Scientist: How does the starting minibinder sit on its target, the glycine cleavage system H protein from the Asgard group?

The target is: MKINDYEYPDELFYVLGEPGHIWIEILDDNSIKIGVDSYASSRAGAIEFVRTMPIEKRVKKNQVIGTFESGKWVGQIKSPIDGILKEKNTKLKGDPELINSDPYGEGWLLTIEGKTIDTQLEEDEKIVPAGEKLEEYILWRISQE

The starting design is: HYNFKSDDEAQDVLSEIYVMLLVTAGETGDAEAKKRHRDFHDQLEEAGYSVFEMAPKLADKVEAYSAEVERRRAAQ

Structure prediction before any mutation:
Amino acid sequence: MKINDYEYPDELFYVLGEPGHIWIEILDDNSIKIGVDSYASSRAGAIEFVRTMPIEKRVKKNQVIGTFESGKWVGQIKSPIDGILKEKNTKLKGDPELINSDPYGEGWLLTIEGKTIDTQLEEDEKIVPAGEKLEEYILWRISQE
Amino acid sequence: HYNFKSDDEAQDVLSEIYVMLLVTAGETGDAEAKKRHRDFHDQLEEAGYSVFEMAPKLADKVEAYSAEVERRRAAQ
């Protein structure tokens, strides 16, 4: 879907709230991929650095597991689930602007292994599919500029 | 051997330095400026400071410092 000028793929889930702006792709029964949405990518400008926790570390829901940085913005990345960090995008060290140019593709951040992924996502009111709730949230965020 | 109050003061000062280096790297695009920022990040983590815990301070300070750099450039 498109919200104003921002692209939001229909097949993903999105984290609302603070900080929000994380997309979630369900990879299989026990793993997800996450990244930064197109709104936050655009507002930050050119990303200078991305830092994430080491892989194989256990994480809790809402734990800060990384940051992305530009000359105008420092954003926190929080885990949307309880789990274990399994993969990180090693291209971002040399090319952090992949977050700007391809936020939903090559700009991905981490994969996380977790139990009962569907249940964990369903139980969180701040995690929504593409649709009306996402649109209301993003339009509200744009209005706060 | 340091207390919470000493550690919080250290994080505040270090956050200001970090933001100065980050904004300089972003404004200039200079390879040496980017290296100084990266090296300082690595030094902080080696010294036991968590950039993840400092992130809220960094977010607040990056906006303020970026505006200061803009104002000083306009005054030249």
């Amino acid at each position: 879907m498109k919200i104003n000028d921002y692209e939001y793929p229909d097949e993903l889930f999105y984290v609302l709230g603070e900080p929000g702006h994380i997309w979630i792709e369900i990879l299989d029964d026990n793993s997800i991929k996450i990244g930064v949405d197109s709104y936050a990518s655009s507002r930050a400008g050119a990303i200078e650095f991305v830092r994430t926790m080491p892989i194989e570390k256990r994480v809790k829901k809402n734990q800060v597991i990384g940051t992305f940085e530009s000359g105008k913005w420092v954003g926190q990345i929080k885990s949307p689930i309880d789990g274990i960090l399994k993969e990180k995008n090693t291209k971002l060290k040399g090319d952090p602007e992949l977050i700007n140019s391809d936020p939903y593709g090559e700009g991905w951040l981490l994969t996380i292994e977790g139990k009962t992924i569907d249940t964990q996502l369903e139980e969180d009111e701040k995690i929504v599919p593409a649709g009306e709730k996402l649109e209301e949230y993003i339009l509200w965020r744009i209005s706060q500029e | 051997h340091y207390n919470f109050k000493s550690d919080d003061e250290a994080q505040d000062v270090l956050s200001e330095i970090y933001v100065m280096l980050l904004v300089t790297a972003g404004e200039t695009g200079d390879a040496e400026a980017k290296k100084r920022h990266r090296d300082f990040h690595d030094q902080l983590e080696e010294a036991g400071y968590s950039v993840f815990e400092m992130a809220p301070k960094l977010a607040d300070k990056v906006e303020a410092y970026s505006a200061e750099v803009e104002r000083r450039r306009a005054a030249q």

Colleague: All structures and outcomes here are computed estimates, and none has been measured. Three binder helices cover a patch of target strands and loops. On helix 1, Y18 hydrogen-bonds to target E69, and L22 lies against target E48, E69 and S70. On helix 2, K34 forms a salt bridge with target E48, H37 and R38 meet target F49, and H41 meets target R51. Helix 3 sets F52 against target R51 to M53 and V64 to T67, then runs past target Q76 and V74. This design is our first reference.

Scientist: What happens with V51→H and F52→D on helix 3?

Colleague: That design is far inferior by the score. Binder V51 only grazes target T67 and E69, whereas the F52 ring covers a broad surface, and the mutant has no reliable predicted placement. Putting a small, charged aspartate beside target M53, V64 and I65 is the likelier problem, but the two mutations are not separated.

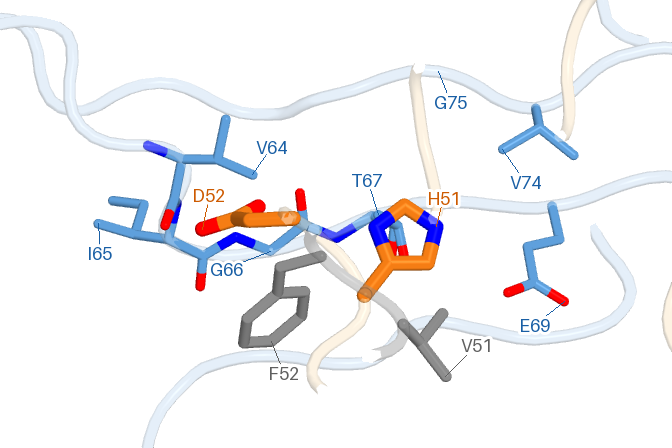
V51→H and F52→D are laid onto the reference pose near target V64 to T67 and E69, with old side chains gray, new ones orange and target residues blue. Throughout, dashed lines are the polar contacts of just the one model drawn; some don't hold up in repeat predictions, and the text doesn't count them.

Scientist: And K34→D with A59→F?

Colleague: It is far inferior too, and the model cannot dock it with confidence. In the reference, binder K34 pairs with target E48, and A59 on helix 3 fits against target V74. Aspartate would face a like charge, and phenylalanine may be too bulky for alanine's space. Either could be responsible.

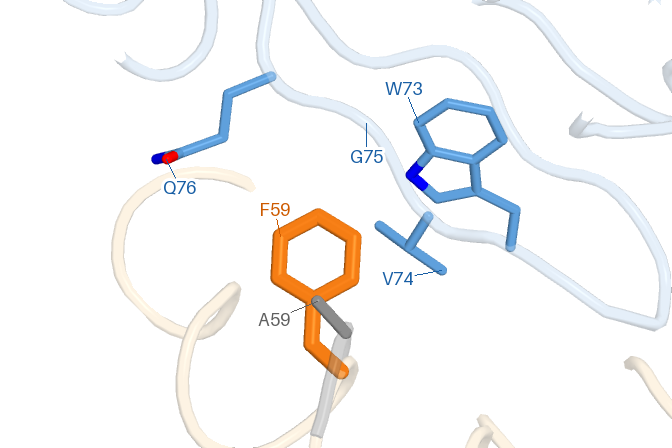
A59→F is laid onto the reference pose beside target W73, V74, G75 and Q76.

Scientist: What about V23→F with K34→R?

Colleague: By the score it is inferior. Binder V23 on helix 1 rests on target G71, and K34 pairs with target E48, but the mutant's contacts are uncertain. Arginine keeps the positive charge, while a large ring against a glycine's backbone might crowd the loop. This pair alone cannot assign the cause.

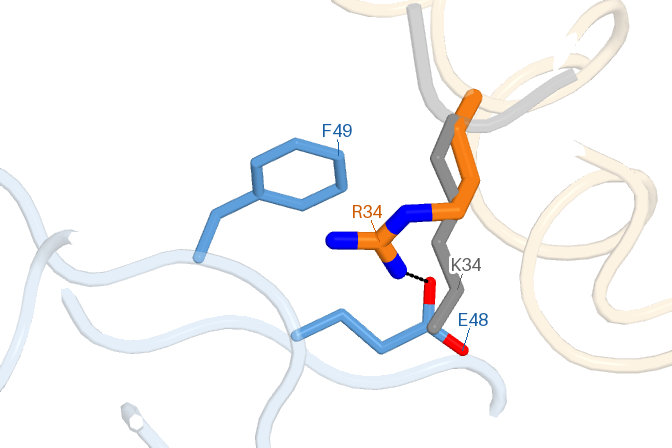
K34→R is shown with target E48 and F49.

Scientist: How do H37→R and P56→L fare?

Colleague: Together they are far inferior. Binder H37 lies against target F49 and hydrogen-bonds to target E69, while P56 on helix 3 touches target Q76. No dependable pose emerges after the change. A long, positive arginine near target R51 might be repelled, though the leucine may also contribute.

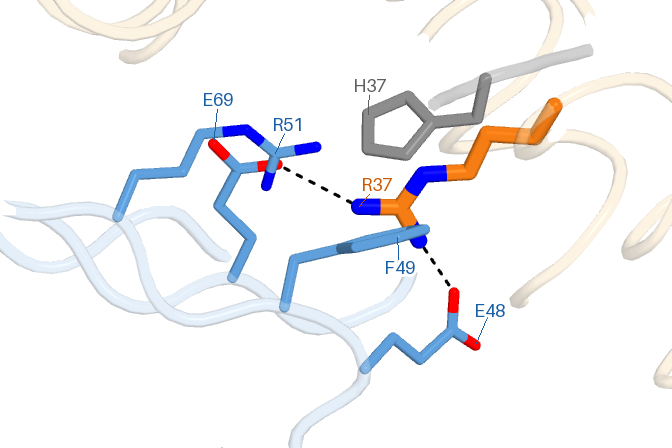
H37→R is shown among target E48, F49, R51 and E69.

Scientist: What does R38→N do alone?

Colleague: It is far superior by the score and becomes the reference. The asparagine on helix 2 keeps the contact with target F49 and adds a hydrogen bond to target R51. Binder Y18 also gains a hydrogen bond to that arginine, and binder A25 and K34 now reach target F49, although L22 leaves target E48. Plausibly, a short, neutral amide removes charge repulsion and lets the target's arginine settle among polar partners.

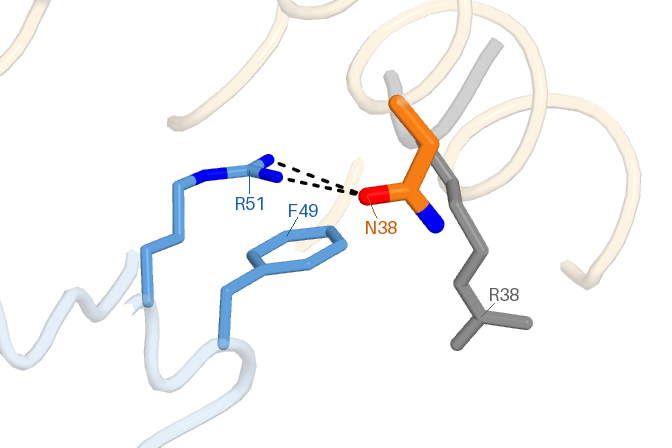
R38→N is shown beside target F49 and R51.

Scientist: What about L58→N on helix 3?

Colleague: It scores about level, so the reference keeps leucine. Both side chains lie against target V74, which suggests that this contact does not require a strongly hydrophobic residue.

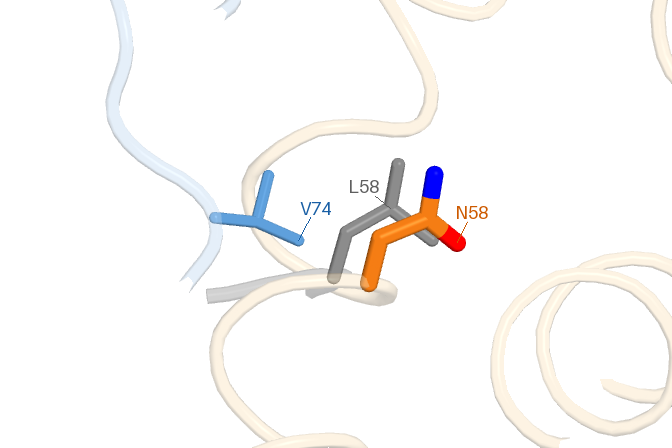
L58→N is shown against target V74.

Scientist: And A25→V with H41→Y?

Colleague: This design is superior by the score, and both mutations join N38 in the reference. On helix 1, valine touches target E48 as well as F49, which alanine already reaches. On helix 2, tyrosine gives up histidine's hydrogen bond to target R51 but still lies against it. Binder F52 loses contact with target T67. Fuller packing by valine, or a larger aromatic face against arginine, could explain the gain.

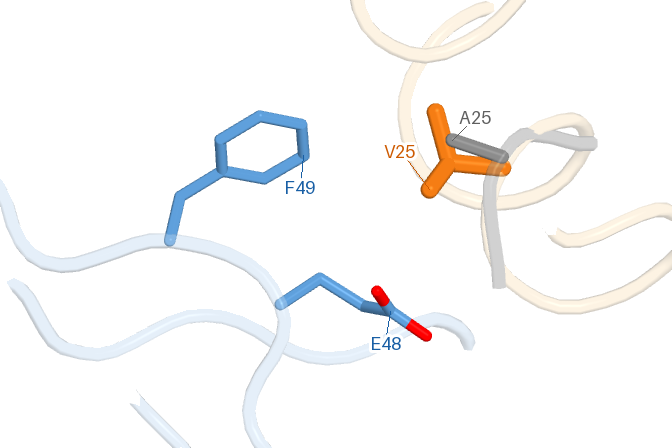
A25→V is shown with target E48 and F49.

Scientist: What follows from A55→K on helix 3?

Colleague: The result is far inferior. Binder A55 sits against target Q76, whereas lysine finds no lasting partner. Binder P56 also loses target Q76, and A59 loses target V74, though F52 regains target T67. The long, charged side chain seems to push this stretch of helix away from the strand.

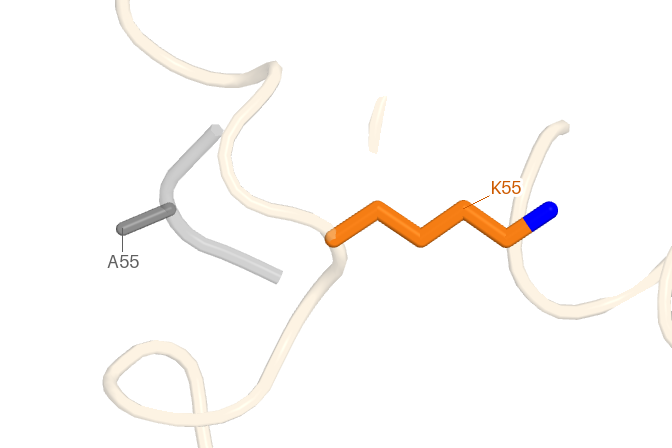
A55→K is shown with the old binder laid onto the new pose and no target residue near enough to draw.

Scientist: How about N38→E with P56→I?

Colleague: That is inferior by the score. Glutamate stays on target F49 and replaces the hydrogen bond to target R51 with a salt bridge. Isoleucine only brushes target Q76, where proline rests against it. So a new salt bridge does not guarantee a gain, although either mutation could carry the cost.

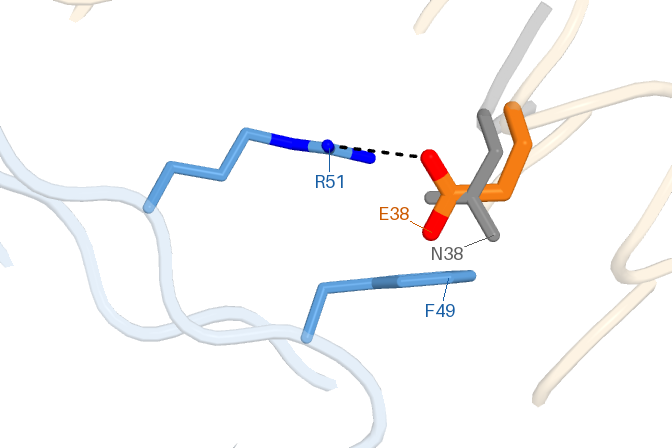
N38→E is shown beside target F49 and R51.

Scientist: What if K34→R comes by itself?

Colleague: The score is essentially unchanged, and lysine stays. Either residue forms the salt bridge with target E48 and touches target F49. That points toward V23→F as the trouble in the earlier pair, though the reference has changed since then.

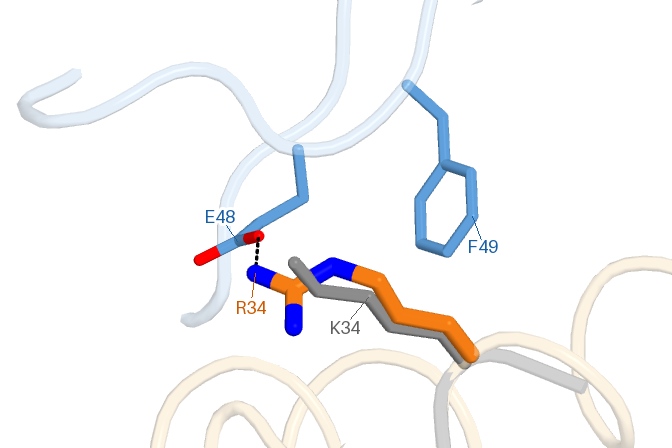
K34→R is shown next to target E48 and F49.

Scientist: And P56→A?

Colleague: It is comparable to the reference, which keeps proline. Alanine hardly reaches target Q76, so proline's contact there appears dispensable. Losing that contact is therefore unlikely to explain the N38→E and P56→I result, leaving the glutamate or isoleucine's branched bulk as candidates.

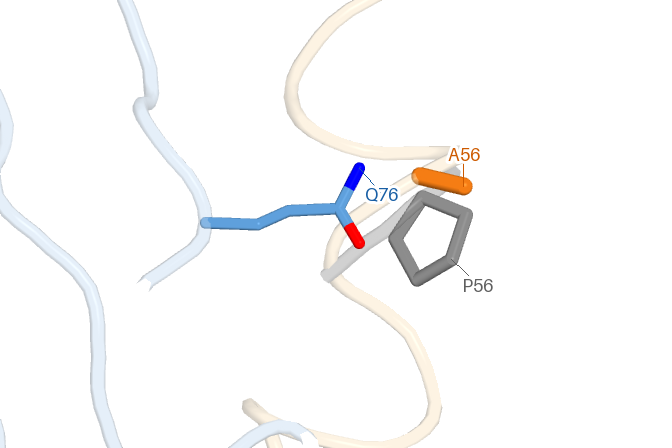
P56→A is shown near target Q76.

Scientist: What does L58→V give?

Colleague: It roughly ties by the score and is not carried forward. Valine keeps leucine's contact with target V74, and binder S66 gains a hydrogen bond to the backbone of target K72 without evident benefit. Position 58 again looks tolerant.

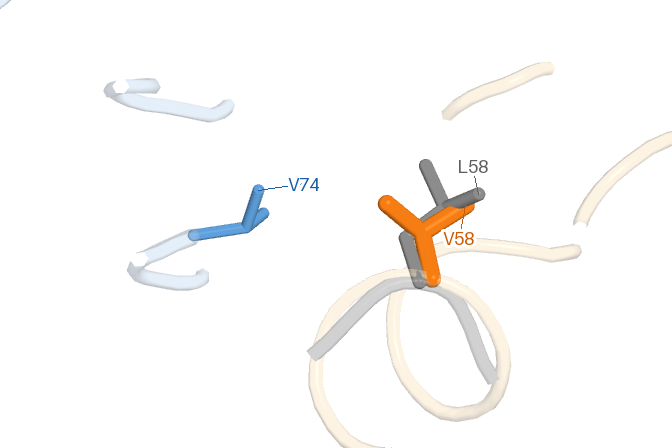
L58→V is shown against target V74.

Scientist: What happens on going back with V25→A?

Colleague: The design is about equal, so valine remains. Alanine loses target E48 but keeps target F49. Since the valine can be removed at little cost, H41→Y probably supplies most of the gain from that pair.

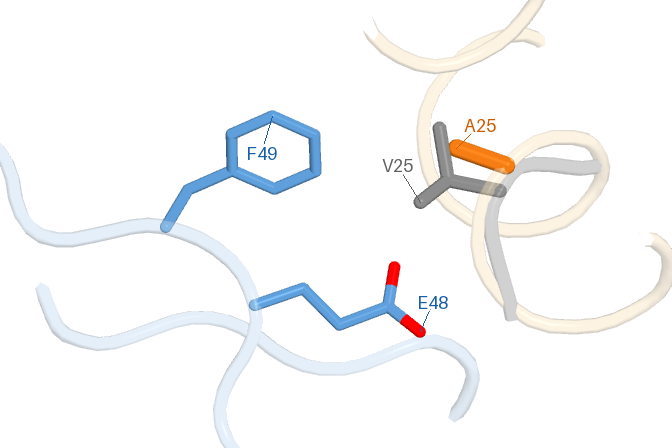
V25→A is shown with target E48 and F49.

Scientist: And V25→A together with S66→A?

Colleague: Again the score hardly moves, and the reference stands. Binder A25 touches only target F49, and position 66 on helix 3 meets target K72 as either serine or alanine, so the hydroxyl seems unnecessary. Binder A59 also loses target V74 with no clear penalty.

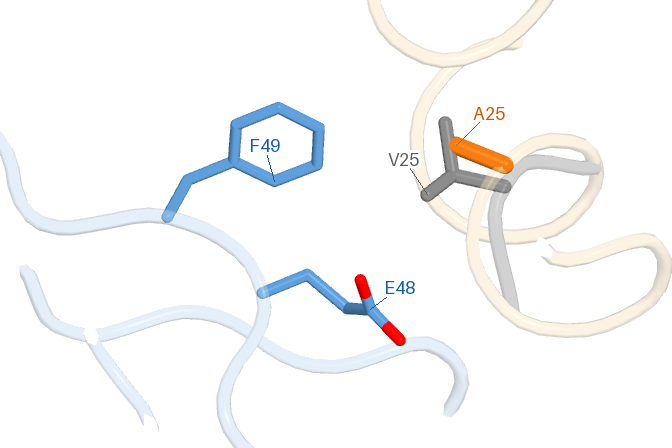
V25→A, from the paired mutations, is shown beside target E48 and F49.

Scientist: How does Y18→F on helix 1 compare?

Colleague: By the score it is inferior. The ring still rests on target E69, but without the hydroxyl its hydrogen bonds to target R51 and E69 disappear. Binder F52 regains target T67, which does not compensate. Those polar links appear to support predicted binding.

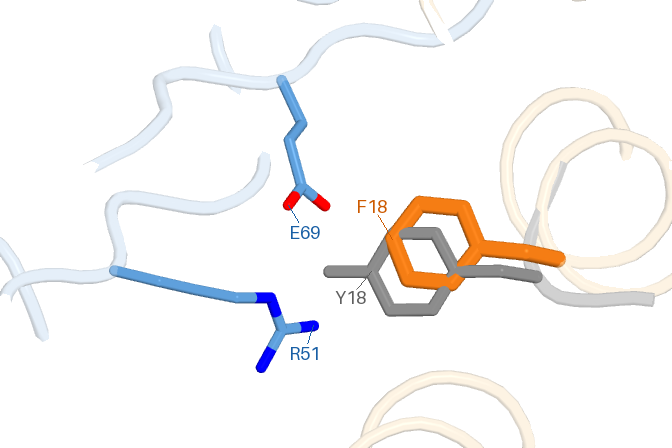
Y18→F is shown with target R51 and E69.

Scientist: And N38→H?

Colleague: That design is inferior to the reference. Histidine keeps the contact with target F49 but lacks asparagine's hydrogen bond to target R51. Taken with arginine and, less certainly, glutamate, this suggests that the site suits a compact, neutral side chain placed to accept that bond.

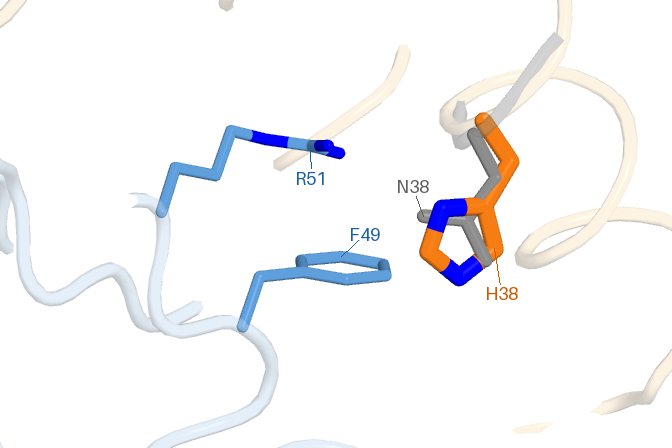
N38→H is shown beside target F49 and R51.

Scientist: Which design is best overall?

Colleague: The one carrying A25→V, R38→N and H41→Y. It is far superior to the start by the score, and its interface is predicted with confidence.

Its sequence is: HYNFKSDDEAQDVLSEIYVMLLVTVGETGDAEAKKRHNDFYDQLEEAGYSVFEMAPKLADKVEAYSAEVERRRAAQ

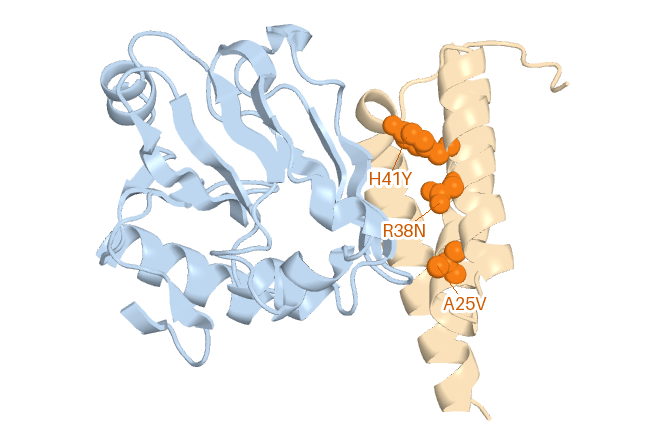
The whole final complex shows the target in pale blue and the binder in pale orange, with side chains that differ from the start as orange spheres.

Scientist: So what does this target want from a binder?

Colleague: The predictions favor neutral partners around target R51. In the final design, binder N38, H37 and Y18 hydrogen-bond to it, the Y41 ring lies against it, and Y18 also links to target E69. Opposite target E48, lysine and arginine serve equally at binder position 34. On helix 3, the predictions favor a small residue at 55 against target Q76. They probably also favor an aromatic at 52 and a small residue at 59, though that evidence comes from paired mutations. Binder positions 25, 58 and 66 tolerate the modest changes tried, and 56 accepts alanine.

The clearest things to avoid in the binder are lysine at 55, arginine or histidine at 38, and loss of the hydroxyl at 18. With less certainty, the predictions also disfavor acids at 34, 38 or 52, arginine at 37, and large rings at 23 or 59.